# Side-chain changes in a minibinder against a VapC family toxin

The target was a type II toxin-antitoxin system VapC family toxin from candidate-phyla bacteria: MKKYFIDTNYFLRFFLKEEKKQFDIIYSLFQKGINKEVKLFTSVVVFFEIYWVLSSFYKKKKNKIIEFLKKILKLNFIEFENRLILEEAVNFFQKFNLDLEDCYNLAYAKLKKANQFATFDQILNKLSAENLR

The starting design was a 92-residue minibinder: SMSREEELRERIREIEERYEPIRQRYQKVYKRLQEADERLEAHEKAGDEEGAEKDREEIAELEEQRDEIFREFLKLAREDRALKRELKEVSS

This is the structural model for those sequences.
């Protein structure tokens, strides 16, 4: 069974639908993944690149970015590196005034049962103290 | 002389000022792609295979340009992310 790493552009072109030709190519590959004819997977790096592109390139508001990231994580036929941690990171991103990377680290620390963050960031220090017990 | 915090903020600002020009270049290429796709469809419907092939060549060139522009953005965004993380460490 062929395995495909899905890069940042595939997610963006699929959901933004800016170019019909690329969308159709991606849709066809995703259907093969749904039908288990191929294996599809991606990385945490790709997930963060999507966040940066949406915020800085497309200038999307936070609520639209959250909506987009949740849609990506619902693609159950694509294996995500640390999917459960990413889901919790998006929940923290919705709740807190933190960037997504800090939300991911908070979610990861919580999963690993860390007692506190060793950080000089006072906002993150306070939020970790409140959320890691 | 500048503190490390001031140096990081200035470098971040310089990178972020580059995003708008890159986005504008991307929008222009995207618009040209849409126009080329429309011409290709019209040539195919008319049975003008020579025109259609010329359009396909133009589309391929524009797609390459779009991908290069997007890669340029991602390189800057990675640098921006790294600088912002360092800034948080030194400004705490």
């Amino acid at each position: 069974m062929k395995k495909y790493f899905i890069d940042t552009n595939y997610f963006l072109r699929f959901f933004l639908k800016e170019e019909k030709k690329q969308f159709d190519i991606i849709y066809s590959l995703f259907q093969k993944g749904i039908n288990k004819e191929v294996k599809l997977f991606t990385s945490v790096v790709v997930f963060f690149e999507i966040y940066w592109v949406l915020s800085s390139f497309y200038k999307k508001k936070k609520n639209k970015i959250i909506e987009f990231l949740k849609k990506i994580l619902k693609l159950n036929f694509i294996e995500f590196e640390n999917r459960l941690i990413l889901e919790e990171a998006v929940n923290f991103f919705q709740k807190f005034n933190l960037d997504l990377e800090d939300c991911y680290n908070l979610a990861y620390a919580k999963l690993k049962k860390a007692n506190q963050f060793a950080t000089f960031d006072q906002i993150l220090n306070k939020l970790s103290a409140e959320n890691l017990r | 002389s500048m503190s490390r915090e001031e140096e990081l903020r200035e470098r971040i600002r310089e990178i972020e000022e580059r995003y708008e020009p890159i986005r504008q270049r991307y929008q222009k290429v995207y618009k040209r792609l849409q126009e080329a796709d429309e011409r290709l469809e019209a040539h195919e419907k008319a049975g003008d295979e020579e025109g259609a092939e010329k359009d396909r060549e133009e589309i391929a060139e524009l797609e390459e340009q779009r991908d290069e522009i997007f890669r340029e953005f991602l390189k800057l965004a990675r640098e921006d992310r790294a600088l912002k993380r360092e800034l948080k460490e030194v400004s705490s």

The binder laid two helices across a mixed site. On the target, Leu12, Trp52, Val53 and Phe57 offered nonpolar surface, bordered by Arg13 and Lys59 and by acidic residues including Glu18, Glu19, Glu49, Glu101 and Asp102. All structures and outcomes here were computed, and no affinity was measured. Each candidate was compared with the parent sequence, the best design up to that point.

## Y19Q/I22Y

Y19Q/I22Y was predicted to be tolerated. On the binder's first helix, Gln19 gave up the tyrosine's packing against target Ser56, while Tyr22 only grazed target Phe57, as isoleucine had. The Ser56 contact appeared dispensable, and the parent sequence was kept.

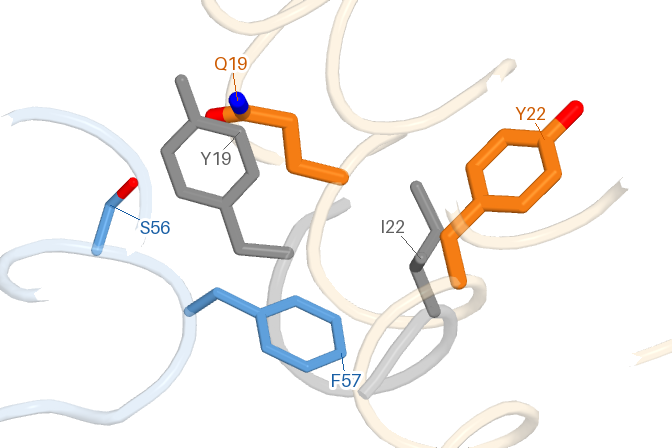
Y19Q/I22Y near target Ser56 and Phe57, with old side chains in gray, new ones in orange and target residues in blue. Throughout, dashed lines are the polar contacts of just the one model drawn; the text follows the consensus of the predictions, so the two can differ.

## Y19F/Y30L

Y19F/Y30L ranked higher and became the parent sequence. Binder Phe19 still rested on target Ser56. Binder Leu30 kept the packing against target Glu18 and Glu19 but lost the tyrosine's hydrogen bond to the Glu18 backbone. Elsewhere, binder Asp37 gained a salt bridge to target Lys21, binder Glu63 no longer crowded the like-charged Glu19, and binder Tyr26 lost its bond to Glu18. Better charge pairing may have contributed, but neither change was tested alone.

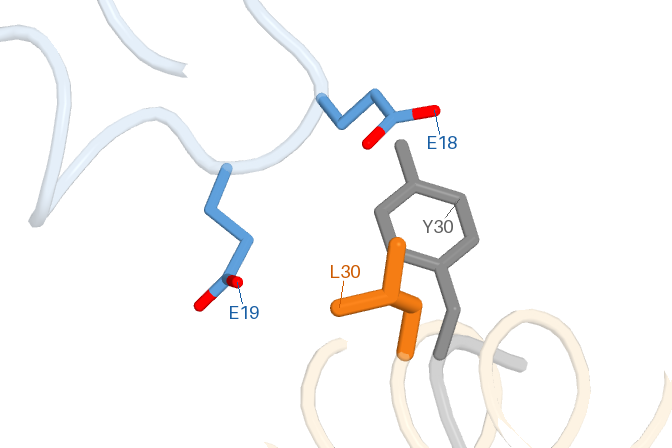
Y30L beside target Glu18 and Glu19.

## F19Y/L33Q/R85F

F19Y/L33Q/R85F was computed to be roughly neutral and was not retained. The binder's restored Tyr19 packed on target Ser56, and Gln33 made fuller contact with target Glu19 than leucine had. On the second helix, Phe85 lacked even the arginine's marginal contact with the acidic patch around target Asp99. New hydrogen bonds to Glu18 may have offset lost salt bridges to Glu19 and Lys21.

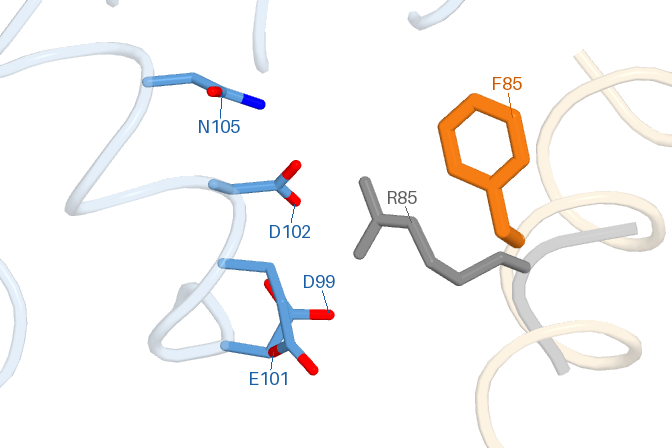
R85F with target Asp99, Glu101, Asp102 and Asn105.

## F70Y/R78M

F70Y/R78M was predicted to be damaging and was discarded. Binder Phe70 had packed against target Asn9, Leu12 and Val53, whereas tyrosine kept only Asn9. Binder Met78 still lay on target Trp52 but could not reproduce the arginine's salt bridge to Glu49, and binder Asp67 lost its pairing with target Arg13. Either a hydroxyl in a nonpolar patch or the missing charge could have been responsible.

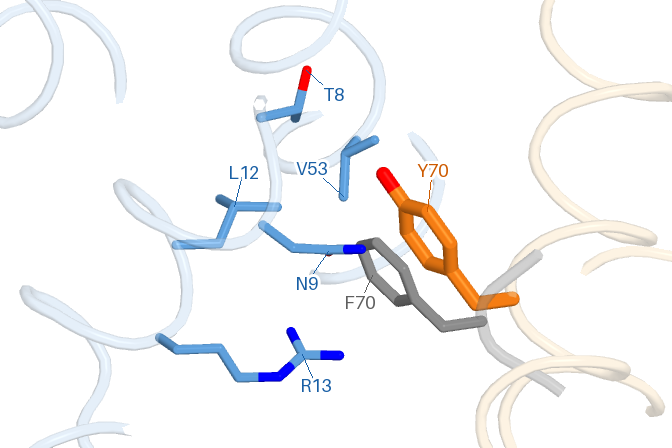
F70Y among target Asn9, Leu12, Arg13 and Val53.

## E20G

E20G left the ranking essentially unchanged and was not adopted. Binder Glu20 had by now only a glancing contact with target Lys59, so glycine removed little from the interface.

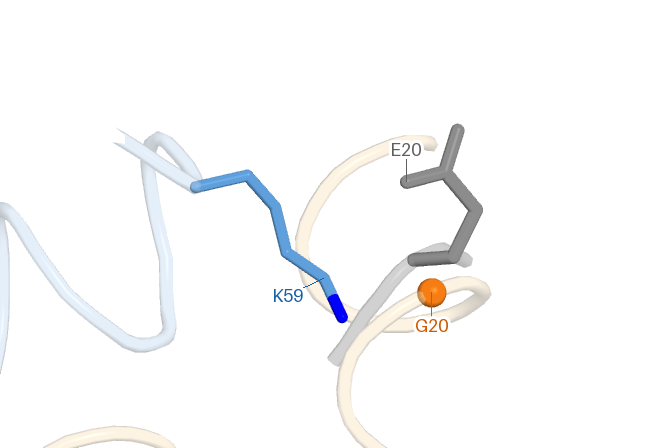
E20G near target Lys59.

## E20A/F73Y/R81K

E20A/F73Y/R81K ranked lower, and the parent sequence stood. Binder Ala20 lost the faint contact with target Lys59, while Lys81 preserved the arginine's packing on target Trp52 and salt bridges to Asp99 and Glu101. Binder Tyr73 stayed against target Val53 and Phe57, adding hydrogen bonds to Ser56 and the backbone of Trp52 and Phe57. Burying a hydroxyl can cost more than its bonds repay, but the contacts did not clearly explain the decline.

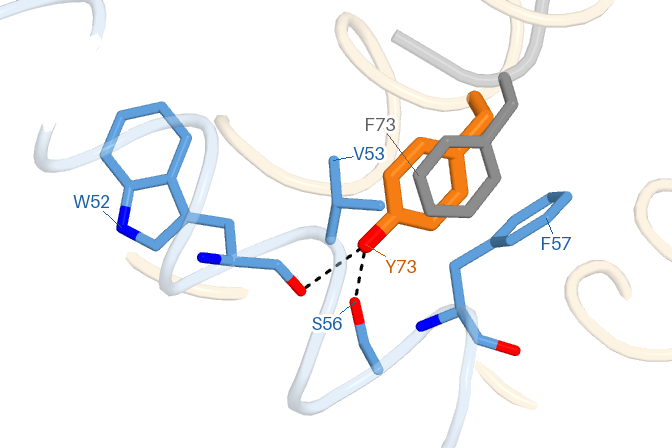
F73Y against target Trp52, Val53, Ser56 and Phe57.

## F73P

F73P was predicted to be tolerated, though it was not carried forward. Proline kept the contact with target Phe57 but lost Val53 and Ser56. Binder Phe19 and Phe70 now also packed on Phe57, perhaps compensating. Because proline usually disrupts helices, this result deserved caution.

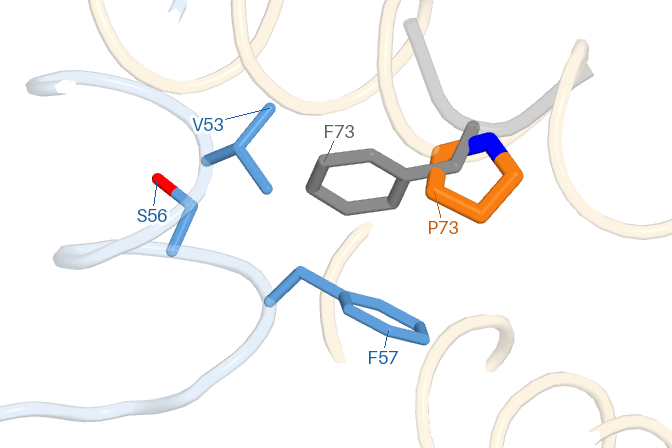
F73P with target Val53, Ser56 and Phe57.

## R78N/R81M/R85N

R78N/R81M/R85N was computed to be strongly unfavorable and was dropped. The candidate could not be placed reliably on the target. In the parent sequence, binder Arg78 and Arg81 lay on target Trp52, the former pairing with Glu49 and the latter with Asp99 and Glu101, while Arg85 was peripheral. Stripping positive charge from a helix facing acidic residues was the likely cause.

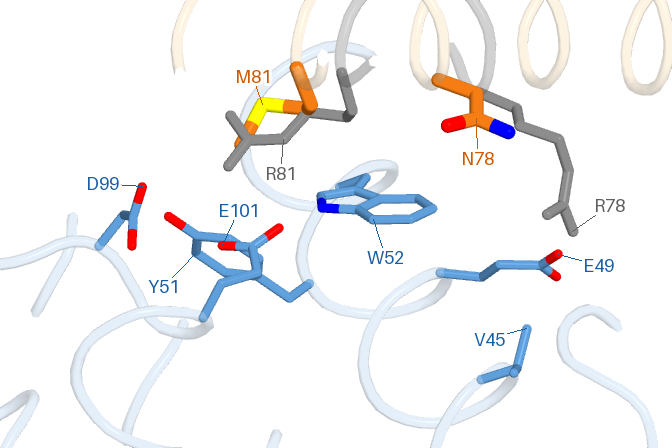
R81M and R78N near target Glu49, Trp52, Asp99 and Glu101.

## R78K

R78K was expected neither to help nor to hurt, and arginine was kept. Binder Lys78 maintained the salt bridge to target Glu49 and the packing on Trp52, suggesting that either long, positive side chain could serve.

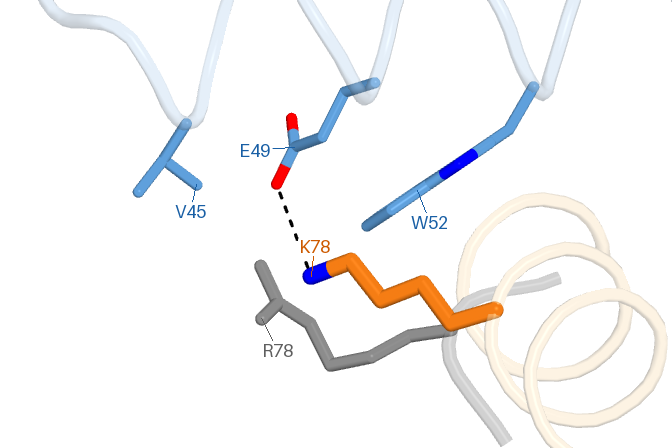
R78K beside target Glu49 and Trp52.

## R85K

R85K was predicted to be advantageous and entered the parent sequence. Binder Arg85 had only skirted target Asp99, Glu101, Asp102 and Asn105, and lysine made no persistent contact. The charge was conserved, and the contacts offered no explanation for the gain.

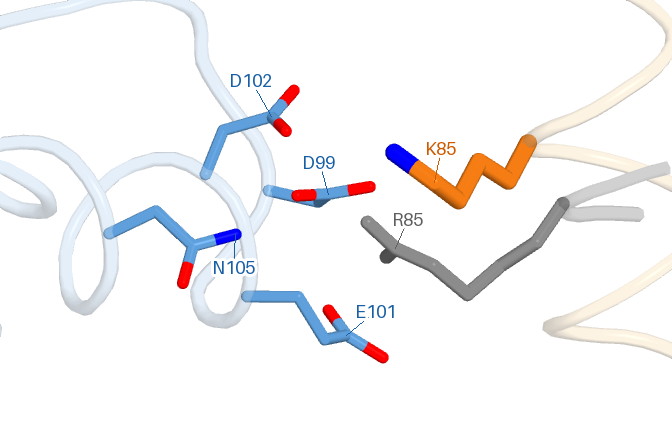
R85K with target Asp99, Glu101, Asp102 and Asn105.

## L30Q/K88M/E89R

L30Q/K88M/E89R ranked far lower and was rejected, with no dependable model of the complex. Binder Leu30 had packed on target Glu18 and Glu19, and Glu89 had just reached target Phe120. Binder Lys88 had formed salt bridges to target Asp99, Asp102 and Asp121, which neutral methionine could not supply. That loss was a plausible cause, although it was not isolated.

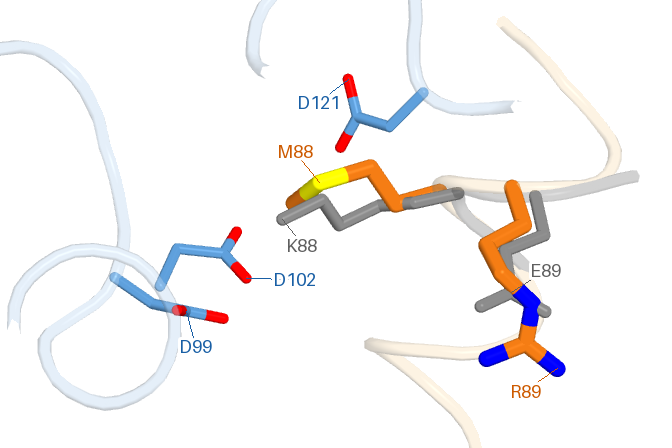
K88M and E89R laid onto the earlier design's pose, with target Asp99, Asp102 and Asp121.

## D67E/R78G/E89D

D67E/R78G/E89D was expected to hurt and was set aside. Binder Glu67 kept the salt bridge to target Arg13 and added a hydrogen bond to Asn9, while Asp89 remained marginal at target Phe120. Binder Gly78, however, lost the pairing with target Glu49 and most contact with Trp52. Glycine, which also favors helices poorly, was the likeliest liability, though binder Arg66 lost its salt bridge to target Glu19 as well.

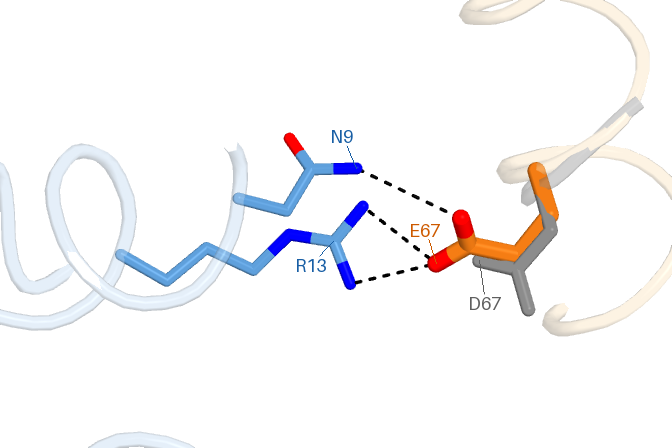
D67E near target Asn9 and Arg13.

## D37F/R66Q/F70W

D37F/R66Q/F70W was computed to be highly favorable and became the parent sequence. Binder Asp37 had no lasting contact by this stage, whereas phenylalanine packed along target Glu19, Lys21 and Gln22. Binder Arg66 had paired with target Glu19 but sat against the like-charged Arg13; glutamine instead hydrogen-bonded to Arg13 and Gln22. Binder Trp70 gave up target Asn9, kept Leu12 and Val53, and extended to Phe57 and Tyr58. Broader nonpolar burial and relief of repulsion probably contributed, but the credit could not be divided.

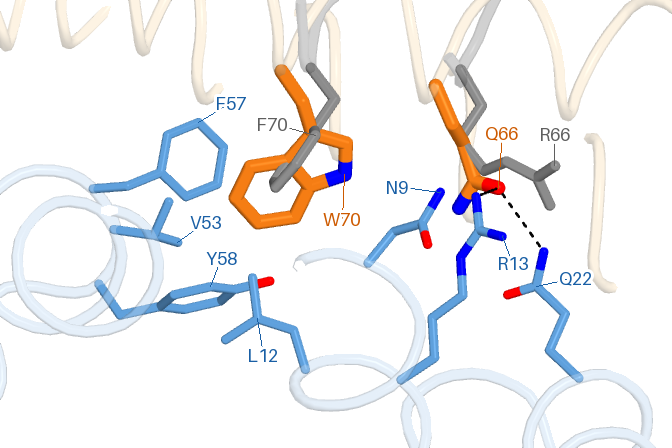
F70W and R66Q with target Leu12, Arg13, Gln22, Val53, Phe57 and Tyr58.

## L74I/D80Q

L74I/D80Q ranked about level with the parent sequence, which was retained. Binder Ile74 preserved the leucine's packing on target Glu49 and Val53 and added Trp52, while binder Trp70 exchanged Val53 and Tyr58 for Asn9 and Arg13. Binder position 80 stayed clear of the target. Packing seemed to have been redistributed without net benefit.

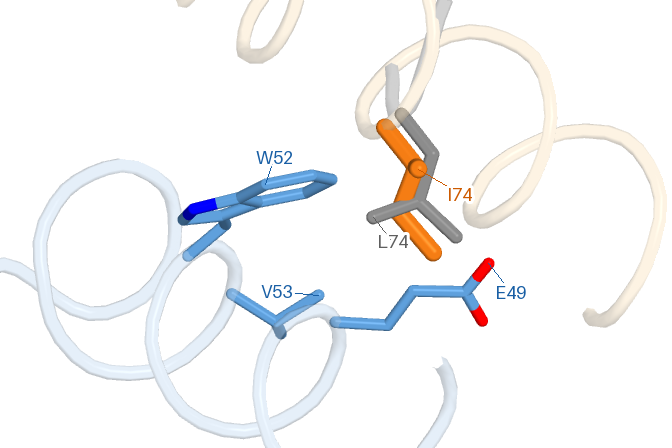
L74I against target Glu49, Trp52 and Val53.

## S91T

S91T was predicted to be tolerated but was not kept. Neither side chain, near the end of the binder's second helix, engaged the target consistently.

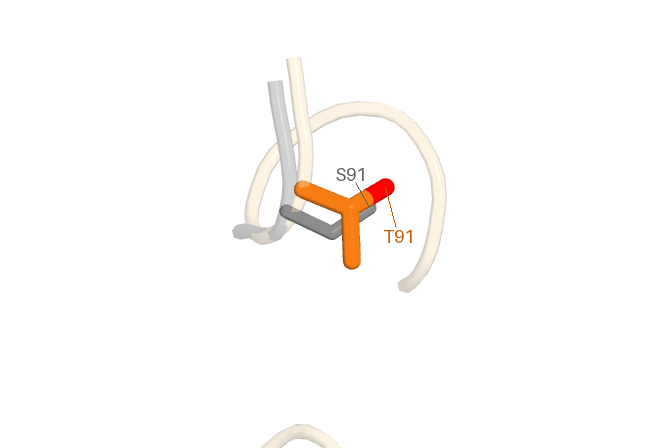
S91T, with no target residue close enough to be drawn.

## R11Q/Y26L/R81N

R11Q/Y26L/R81N was predicted to be severely damaging and was discarded. Binder position 11 was outside the interface. Binder Leu26 lost the tyrosine's hydrogen bond to target Glu18 and its packing on Phe57. Binder Asn81 kept target Trp52 and bonded to Ser56, but was uncharged and shorter than arginine, losing Tyr51 and the salt bridge to Glu101. The losses at either position could have driven the result.

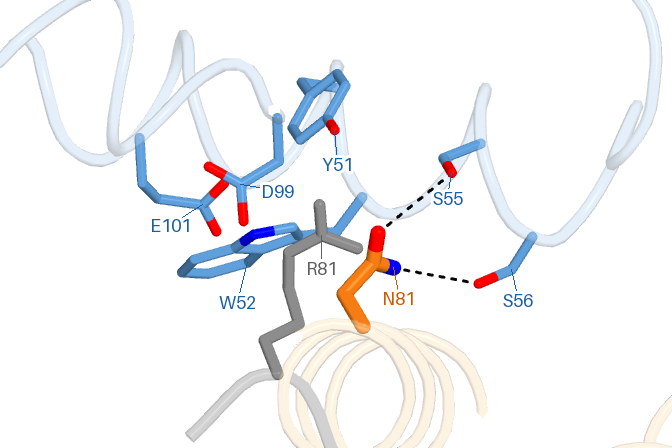
R81N with target Tyr51, Trp52, Ser56 and Glu101.

## I22T/R23S/Y26F

I22T/R23S/Y26F ranked much lower and was not adopted. Binder Thr22 remained marginal at target Phe57, and Ser23 and Phe26 still packed on that ring. However, Ser23 lost the arginine's hydrogen bond to the target Ser56 backbone, and Phe26 had no hydroxyl for Glu18. Binder Trp70 also lost target Tyr58. These losses apparently outweighed removing a positive charge near target Lys59, although the Glu18 bond had been absent from an earlier parent sequence.

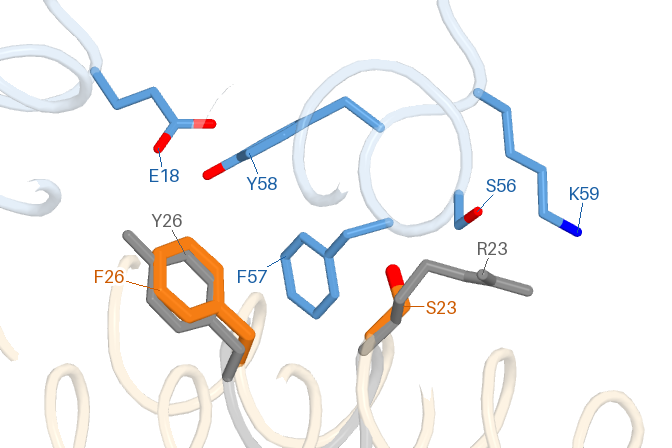
Y26F and R23S near target Glu18, Ser56, Phe57 and Lys59.

## The resulting design

The best design carried Y19F/Y30L/D37F/R66Q/F70W/R85K. It ranked far higher than the starting design, and its interface was predicted with confidence.

Its sequence was: SMSREEELRERIREIEERFEPIRQRYQKVLKRLQEAFERLEAHEKAGDEEGAEKDREEIAELEEQQDEIWREFLKLAREDRALKKELKEVSS

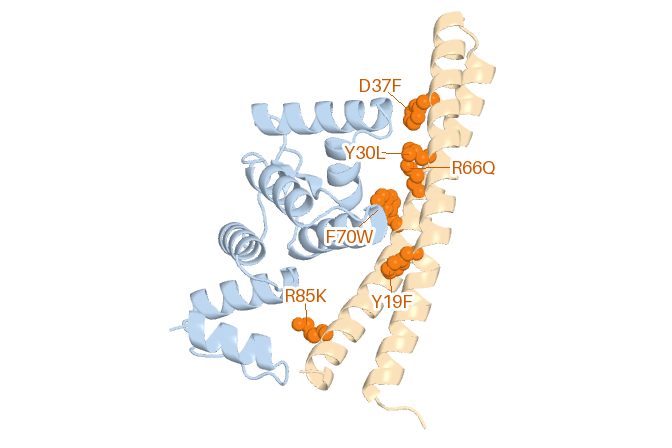
The final complex, with the target in pale blue, the binder in pale orange and side chains that differ from the start as orange spheres.

## What the target wants from a binder

The predictions favored a nonpolar center, with binder Trp70 over target Leu12, Val53, Phe57 and Tyr58, supported by Phe73 and an aliphatic residue at 74. At the rim, they favored binder Phe37 along target Glu19, Lys21 and Gln22, and neutral Gln66 beside acidic Asp67 at target Arg13. Binder Arg23 and Tyr26 combined packing on target Phe57 with hydrogen bonds.

The acidic flank appeared to call for long, positive binder side chains: arginine or lysine at 78 for target Glu49, arginine at 81 for Glu101, and lysine at 88 for Asp99 and Asp102. Lysine was also preferred at 85, for unclear reasons, whereas positions 20, 80 and 91 seemed permissive.

The predictions argued against neutralizing binder positions 78, 81 or 88, placing tyrosine at 70 or 73, or removing the hydrogen-bonding groups at 23 and 26. These cautions came from combined changes, so each remains an inference about the individual position.